The target is a TIGR03067 domain-containing protein from Rhodopirellula maiorica, possibly just one domain of it. Our starting binder is a 113-residue nanobody that has no reliably predicted position on the target, so there are no contacts to describe yet. Every structure and outcome here is computed, and none has been measured.

Target sequence: MSDVATGTEAVPTAAILGSWKATDTEDGTVWLFTENGKVKATPEPGLTGTFTHPQNDVLVIAWDDPEAGTITFDVRITENEMERRVISIDLGDGPLPADGPVTIMNRTGE

Starting nanobody: DVQLVESGGGLVQPGGSLRLSCAASESIESIEFMAWYRQGPGEQRELVAVITNSGRTHYADSVKGRFTISRDNAKNMVYLLMSNLRPEDTAVYYCNRIPPGPWGQGTQVTVSS

In silico complex, binder last:
């Protein structure tokens, strides 16, 4: 009985679901996280991908375009604000560590 | 809005060199990943090179050893030095952050014998 590996280990929390607008990249980028584990970024051109958000405040986004890579964030989520910091990016050769700043997204649809 | 303007492209013979520049309208000091992408005729845009704020780099296998990405945070510039150019390097080249923000117009590089 091991069909649970896909459903129990990476269940997204409700706190991340919905739409979030970046505040420090200026361009009005919106990220939409849905219950089926999909994420969509809607600048032109938009990106689609999958995400996991385990309970240890780590967000992993695997963009469908392999040239955008798999990005791991440290996140802190409140009701209407998400703090995120890039921990690493994997472009196919293993993780490239990052030490970038904390950035902020605000939930949209006030 | 942060705008990125690419320049430095042109027509070059195989084996030649070009240096591309990317000028940002605002400070890039807080941007962890700056990158160059390219899109050849009829192809999808592909990642070419990445540089972190601390200067770590990553290159696509097709350009490794021939291209060098660098950044100058004081000037808000990112560069791509391309050496030993091949016809396969013909593309429009774009810079961006990762994950990408809005794309600029790019700069055309044409390598023609």
């Amino acid at each position: 009985m091991s069909d649970v590996a896909t459903g129990t280990e990476a269940v997204p929390t409700a706190a991340i679901l919905g739409s979030w607008k970046a505040t420090d990249t200026e361009d009005g980028t919106v990220w939409l996280f849905t219950e089926n584990g999909k994420v969509k970024a809607t600048p032109e051109p938009g990106l689609t991908g999958t995400f996991t958000h385990p309970q240890n405040d780590v967000l992993v986004i695997a963009w469908d375009d392999p040239e955008a890579g798999t990005i791991t964030f440290d996140v802190r989520i409140t009701e209407n604000e998400m703090e995120r910091r890039v921990i690493s990016i994997d472009l196919g050769d293993g993780p490239l560590p990052a030490d970038g700043p904390v950035t902020i997204m605000n939930r949209t649809g006030e | 809005d942060v705008q990125l303007v690419e320049s430095g492209g042109g027509l070059v013979q195989p084996g030649g060199s070009l240096r591309l520049s990317c000028a940002a309208s605002e400070s890039i000091e807080s941007i962890e990943f700056m990158a160059w992408y390219r899109q050849g005729p009829g192809e999808q845009r592909e990642l070419v090179a990445v540089i972190t704020n601390s200067g770590r780099t990553h290159y696509a296998d097709s350009v490794k050893g021939r291209f060098t990405i660098s950044r100058d945070n004081a000037k808000n510039m990112v560069y791509l030095l391309m050496s030993n150019l091949r016809p396969e390097d013909t593309a429009v080249y774009y810079c961006n952050r990762i994950p990408p923000g809005p794309w600029g117009q790019g700069t055309q590089v044409t390598v023609s014998s």

Residues are numbered sequentially along each chain, without an antibody numbering scheme.

Trial 1. Would tyrosine in place of the binder's Phe33 (CDR1) and tryptophan in place of Ile98 (CDR3) improve predicted binding?

Result: No, a setback. Both side chains grow, but the nanobody remains unplaced, leaving no contacts to explain why.

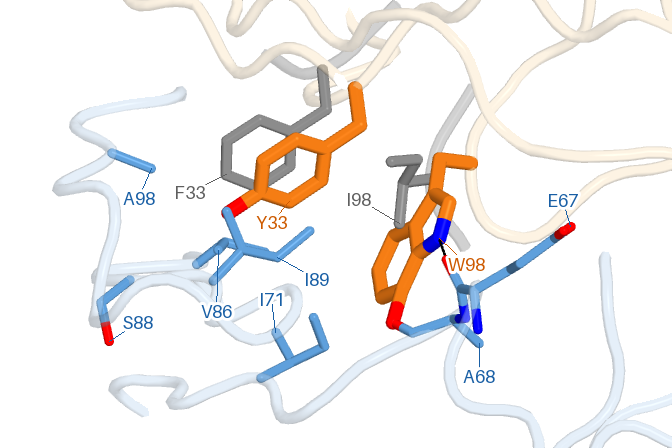
Tyr33 and Trp98 near target Val86, Ile89 and Ala98, with old side chains gray, new ones orange and target residues blue. Only one of the repeated predictions is pictured each time, with dashes for its possible hydrogen bonds; some don't hold up in repeat predictions, and the text doesn't count them.

Trial 2. Weaker or stronger in the model: the binder with asparagine in place of Phe33?

Result: Weaker. Losing a hydrophobic ring may matter, but without a dependable pose that is a guess.

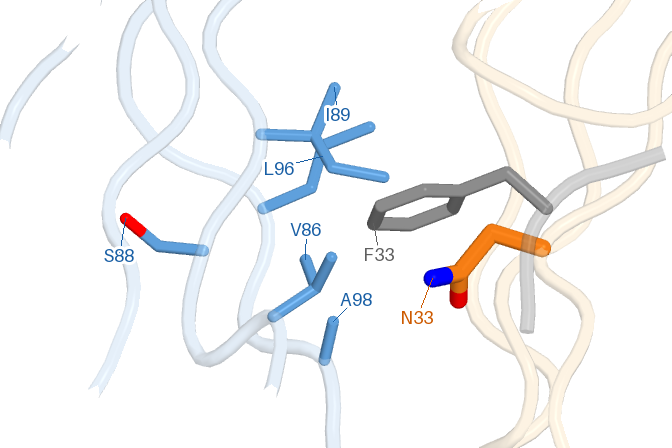
Asparagine in place of Phe33, near target Val86, Ile89 and Leu96.

Trial 3. Does predicted binding strengthen with methionine in place of the binder's Glu32 (CDR1), isoleucine in place of Pro99 and phenylalanine in place of Pro102 (both CDR3)?

Result: No, it weakens. Extra hydrophobic surface fails to settle the nanobody, and no single cause emerges.

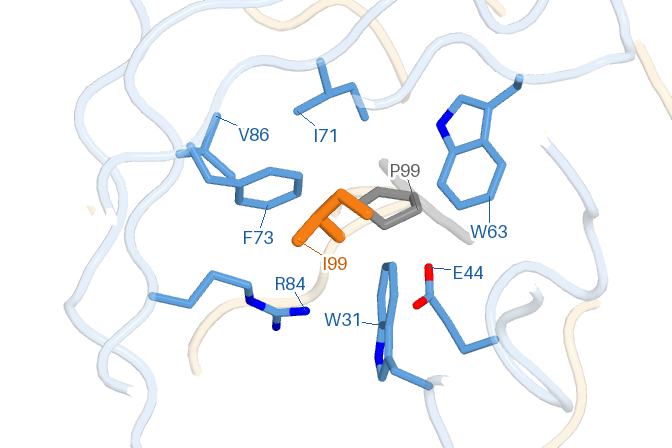
Isoleucine in place of Pro99, near target Trp63, Ile71 and Phe73.

Trial 4. Would phenylalanine in place of the binder's His58 (CDR2) improve the prediction?

Result: No, a setback. The new ring cannot hydrogen-bond as histidine does, though the pose is too uncertain to blame that.

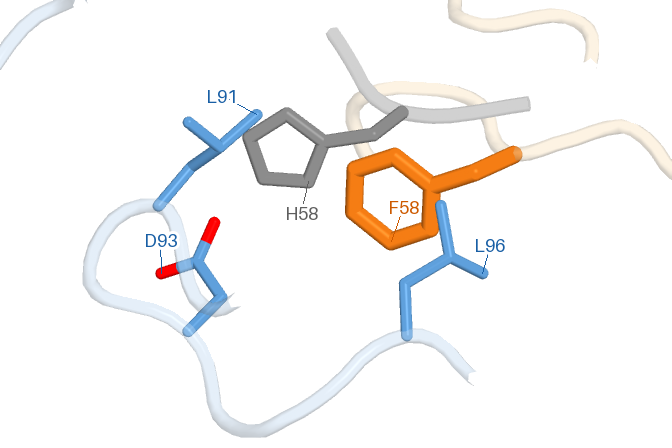
Phenylalanine in place of His58, near target Leu91, Asp93 and Leu96.

Trial 5. Weaker or stronger in the model: the binder with valine in place of Ser54 (CDR2)?

Result: Much stronger, and a clear pose appears. Val54 rests against target Ala98 and Asp99, where its branched, nonpolar side chain probably fits the loop better than a small hydroxyl. This becomes the best design so far.

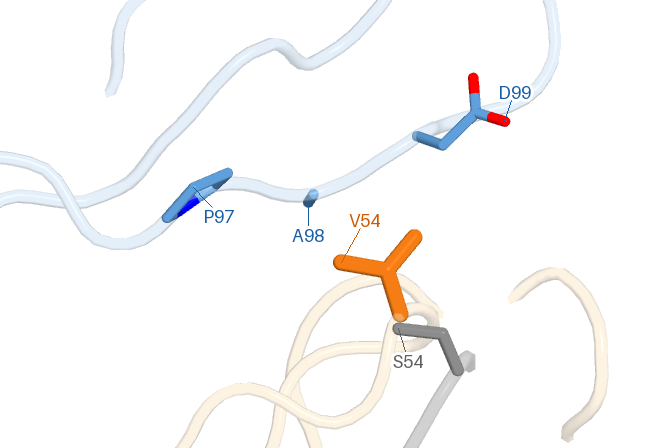
Valine in place of Ser54, beside target Pro97, Ala98 and Asp99.

Trial 6. Does predicted binding strengthen with methionine in place of Phe33, leucine in place of Val54 and asparagine in place of Thr57 (CDR2)? Phe33 covers target Ile71, Val86, Ile89 and Ala98, Val54 meets Ala98 and Asp99, and Thr57 grazes Leu96.

Result: No, it weakens sharply, and the pose dissolves. Reshaping two hydrophobic contacts may be responsible, but the mutations cannot be separated.

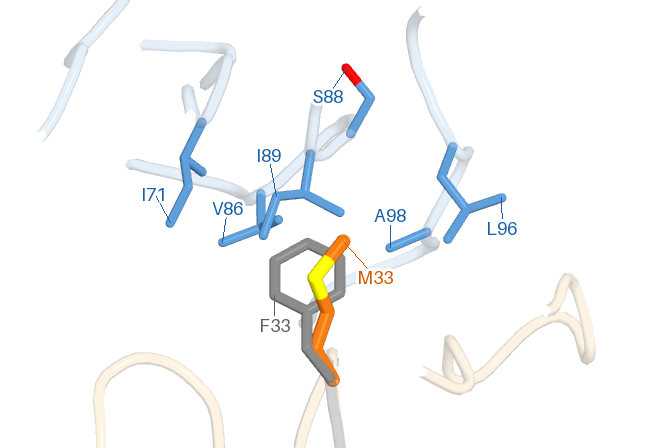
Methionine in place of Phe33, laid onto the earlier pose near target Ile71, Val86 and Ile89.

Trial 7. Would asparagine in place of Ser30 (CDR1), glutamine in place of His58 and phenylalanine in place of Ile98 improve the prediction? Ser30 touches target Pro101, His58 lies against Leu91 and hydrogen-bonds to Asp93, and Ile98 meets Ala68 and Ile89.

Result: No, a large setback, with no reliable pose. Disturbing the bond to target Asp93 is one possible cause.

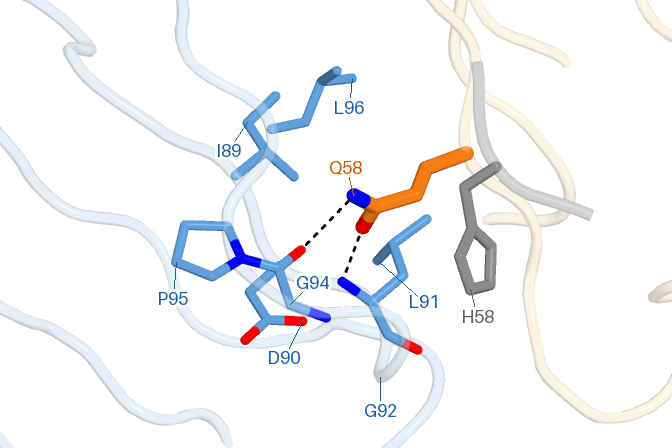
Glutamine in place of His58, near target Leu91 and Leu96.

Trial 8. Weaker or stronger in the model: asparagine in place of Arg56 (CDR2), with lysine in place of both His58 and Pro99? Arg56 touches target Leu96 and Pro97, His58 holds Leu91 and Asp93, and Pro99 meets target Leu47, Trp63 and Ile71.

Result: Neither. Lys58 forms a salt bridge with target Asp93, and Asn56 hydrogen-bonds to the Pro97 backbone. However, Lys99 only brushes target Asp27, and the binder's framework Leu47 loses target Glu67. Gains and losses plausibly cancel, and we keep the Val54 design.

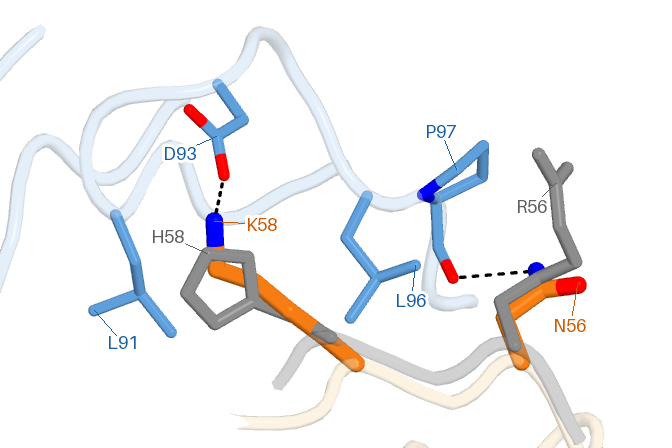
Lys58 and Asn56 beside target Leu91, Asp93, Leu96 and Pro97.

Trial 9. Does predicted binding strengthen with tyrosine in place of Phe33 and leucine in place of Pro100 (CDR3)? Phe33 occupies the hydrophobic patch around target Val86 and Ile89, while Pro100 just reaches Glu44.

Result: No, it weakens greatly, and the pose is lost. Burying a hydroxyl in that patch could be costly, although Leu100 may contribute.

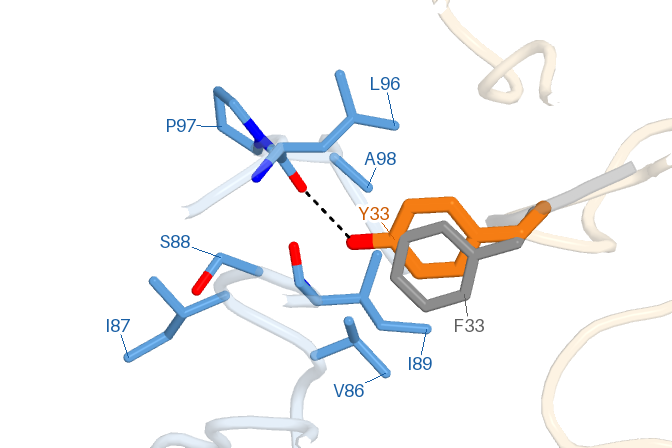
Tyrosine in place of Phe33, near target Val86, Ile89 and Ala98.

Trial 10. Would serine in place of Thr52 (CDR2) and phenylalanine in place of Ile98 improve the prediction? Thr52 touches target Leu96 and hydrogen-bonds to the Pro97 backbone, and Ile98 meets Ala68 and Ile89.

Result: Yes, an improvement. Ser52 keeps the hydrogen bond and touches target Ala98, while Phe98 extends its reach to target Glu67 and Leu91. The binder's Phe33 trades target Ile71 for Leu96, which Val50 also picks up. The broader ring may fill space better, though neither mutation is tested alone. Both carry forward.

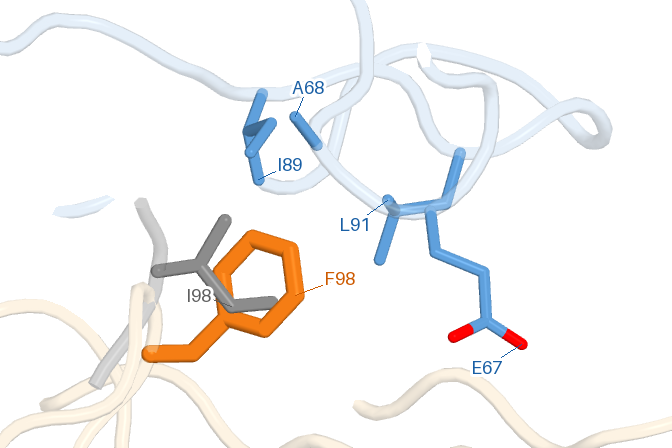
Phenylalanine in place of Ile98, among target Glu67, Ala68, Ile89 and Leu91.

Trial 11. Weaker or stronger in the model: alanine in place of the binder's Val50 (CDR2), which sits against target Leu91 and Leu96?

Result: Weaker. Ala50 loses Leu96 and hardly reaches Leu91. The binder's Leu47 gains contact with target Leu91, but apparently cannot make up for two missing methyl groups.

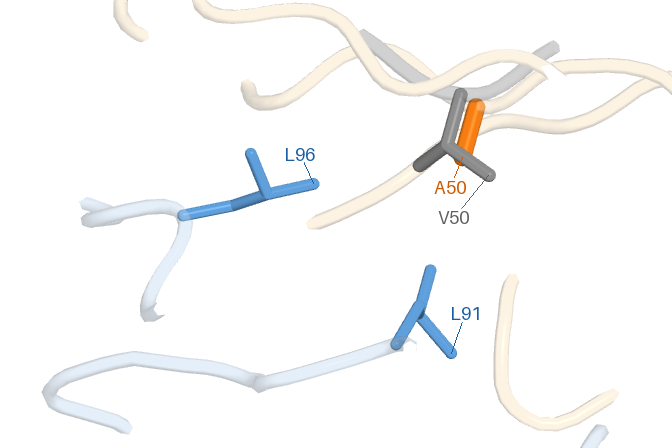
Alanine in place of Val50, near target Leu91 and Leu96.

Trial 12. Does predicted binding strengthen with serine in place of Glu32, arginine in place of Asn53 (CDR2) and alanine in place of Arg56? Glu32 touches target Val86, Ala98 and Gly100, Asn53 hydrogen-bonds to the Asp99 backbone, and Arg56 lies along Leu96 and Pro97.

Result: No, it falls steeply, and the placement becomes uncertain. All three positions grip one target loop, so their losses may compound.

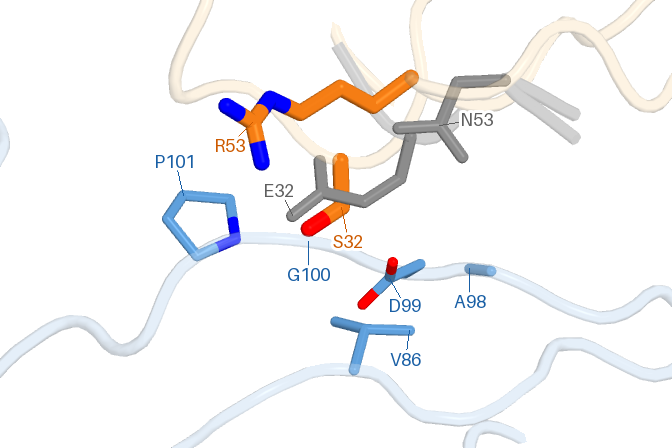
Ser32 and Arg53 near target Val86, Ala98, Asp99 and Gly100.

Trial 13. Would asparagine in place of Ser30, glycine in place of Arg56 and tyrosine in place of Pro100 improve the prediction? Ser30 skims target Gly100 and Pro101, Arg56 touches Leu96 and Pro97, and Pro100 has no consistent partner.

Result: Yes, an improvement, and all three carry forward. Asn30 settles against target Pro101 and Tyr100 reaches target Leu47, while Gly56 makes little contact. The binder's Leu47 regains target Glu67 and Leu91, although Val50 loses Leu96. New packing at both edges may explain the gain. With Asn30 and Phe98 now accepted, Gln58 looks the likeliest problem in trial 7.

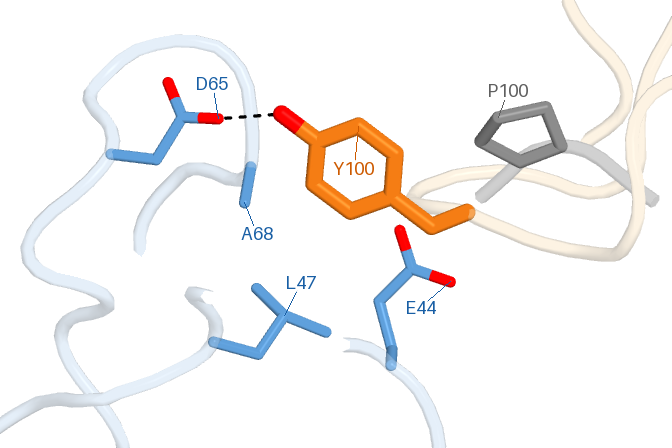
Tyrosine in place of Pro100, near target Glu44, Leu47 and Asp65.

Trial 14. Weaker or stronger in the model: tryptophan in place of both Glu32 and Pro99? Glu32 fits against target Val86, Ala98 and Gly100, and Pro99 against Ala68.

Result: Far weaker, with no trustworthy pose. Either bulky ring could crowd the interface.

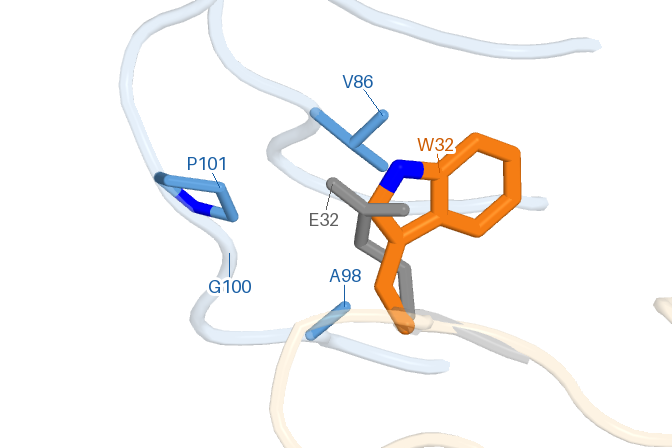
Tryptophan in place of Glu32, laid onto the earlier pose near target Val86, Ala98 and Gly100.

Trial 15. Does predicted binding strengthen with alanine in place of Asn30, glutamine in place of Gly56 and methionine in place of Arg97 (CDR3)? Asn30 touches target Pro101, Gly56 grazes Leu96, and Arg97 brushes Asp24 and Thr25.

Result: No, it weakens. Ala30 keeps target Pro101, Gln56 meets Leu96 and Pro97, and Met97 finds no steady partner. Elsewhere, Tyr100 gains a hydrogen bond to target Trp63 while Phe98 loses target Ala68. These mixed changes do not clearly explain the decline, though removing a positive charge near acidic residues may contribute.

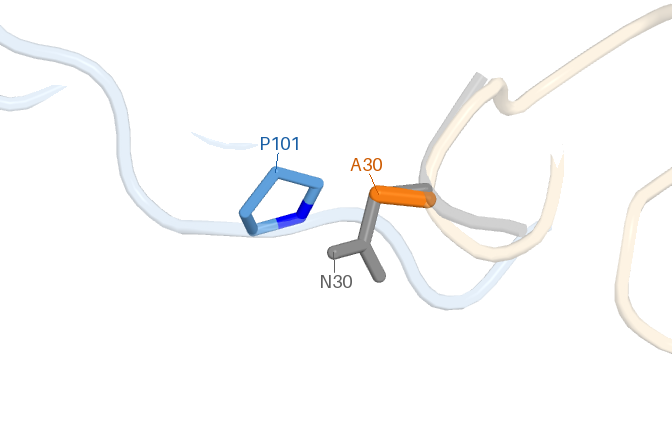
Alanine in place of Asn30, beside target Pro101.

Trial 16. Would valine in place of His58, which touches target Leu91 and hydrogen-bonds to Asp93, improve the prediction?

Result: No, a large setback. Val58 retains Leu91 but cannot bond to Asp93, suggesting that the polar partnership matters greatly.

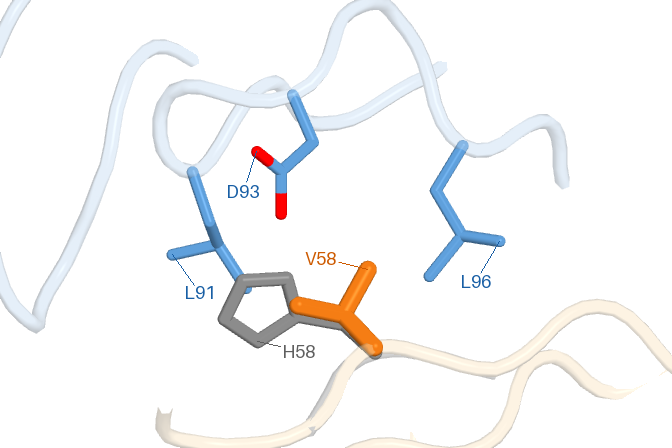
Valine in place of His58, near target Leu91, Asp93 and Leu96.

The best design overall comes from trial 13 and carries Asn30, Ser52, Val54, Gly56, Phe98 and Tyr100. It has a well-defined modelled interface and is predicted to bind far better than the start.

Final nanobody: DVQLVESGGGLVQPGGSLRLSCAASESIENIEFMAWYRQGPGEQRELVAVISNVGGTHYADSVKGRFTISRDNAKNMVYLLMSNLRPEDTAVYYCNRFPYGPWGQGTQVTVSS

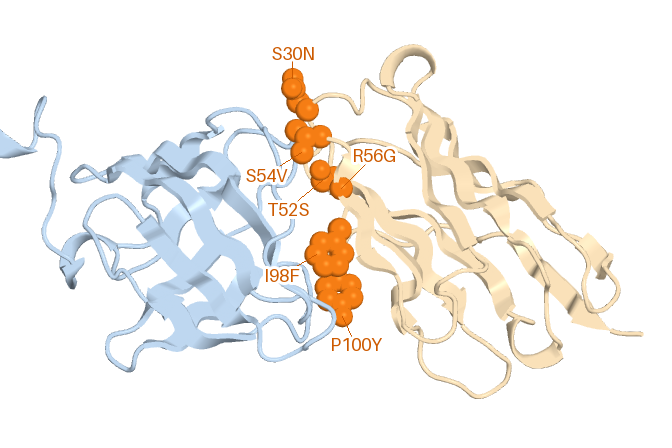
The final complex, with the target pale blue, the binder pale orange and side chains that differ from the start as orange spheres.

So what does this target want? The predictions favor hydrophobic cover for its strand around Val86 and Ile89 and the loop that follows. On the binder, that means phenylalanine at 33 and 98, valine at 50 against target Leu91, and valine at 54 against target Pro97 through Asp99. Val54 is the clearest single gain.

They also favor well-placed polar partners. Binder Ser52 and Asn53 hydrogen-bond to the target's loop backbone, and the backbone of binder Leu47 bonds to target Glu67. Position 58 appears to need a donor suited to target Asp93: histidine serves, lysine is tolerated alongside other mutations, and glutamine is doubtful. At the edges, Asn30 and Tyr100 add packing, while position 56 can do without a side chain.

The predictions argue against shrinking Val50, making position 58 nonpolar or replacing Phe33. More tentatively, since those mutations came in groups, they discourage changing Glu32 or Asn53 and putting tryptophan at 99.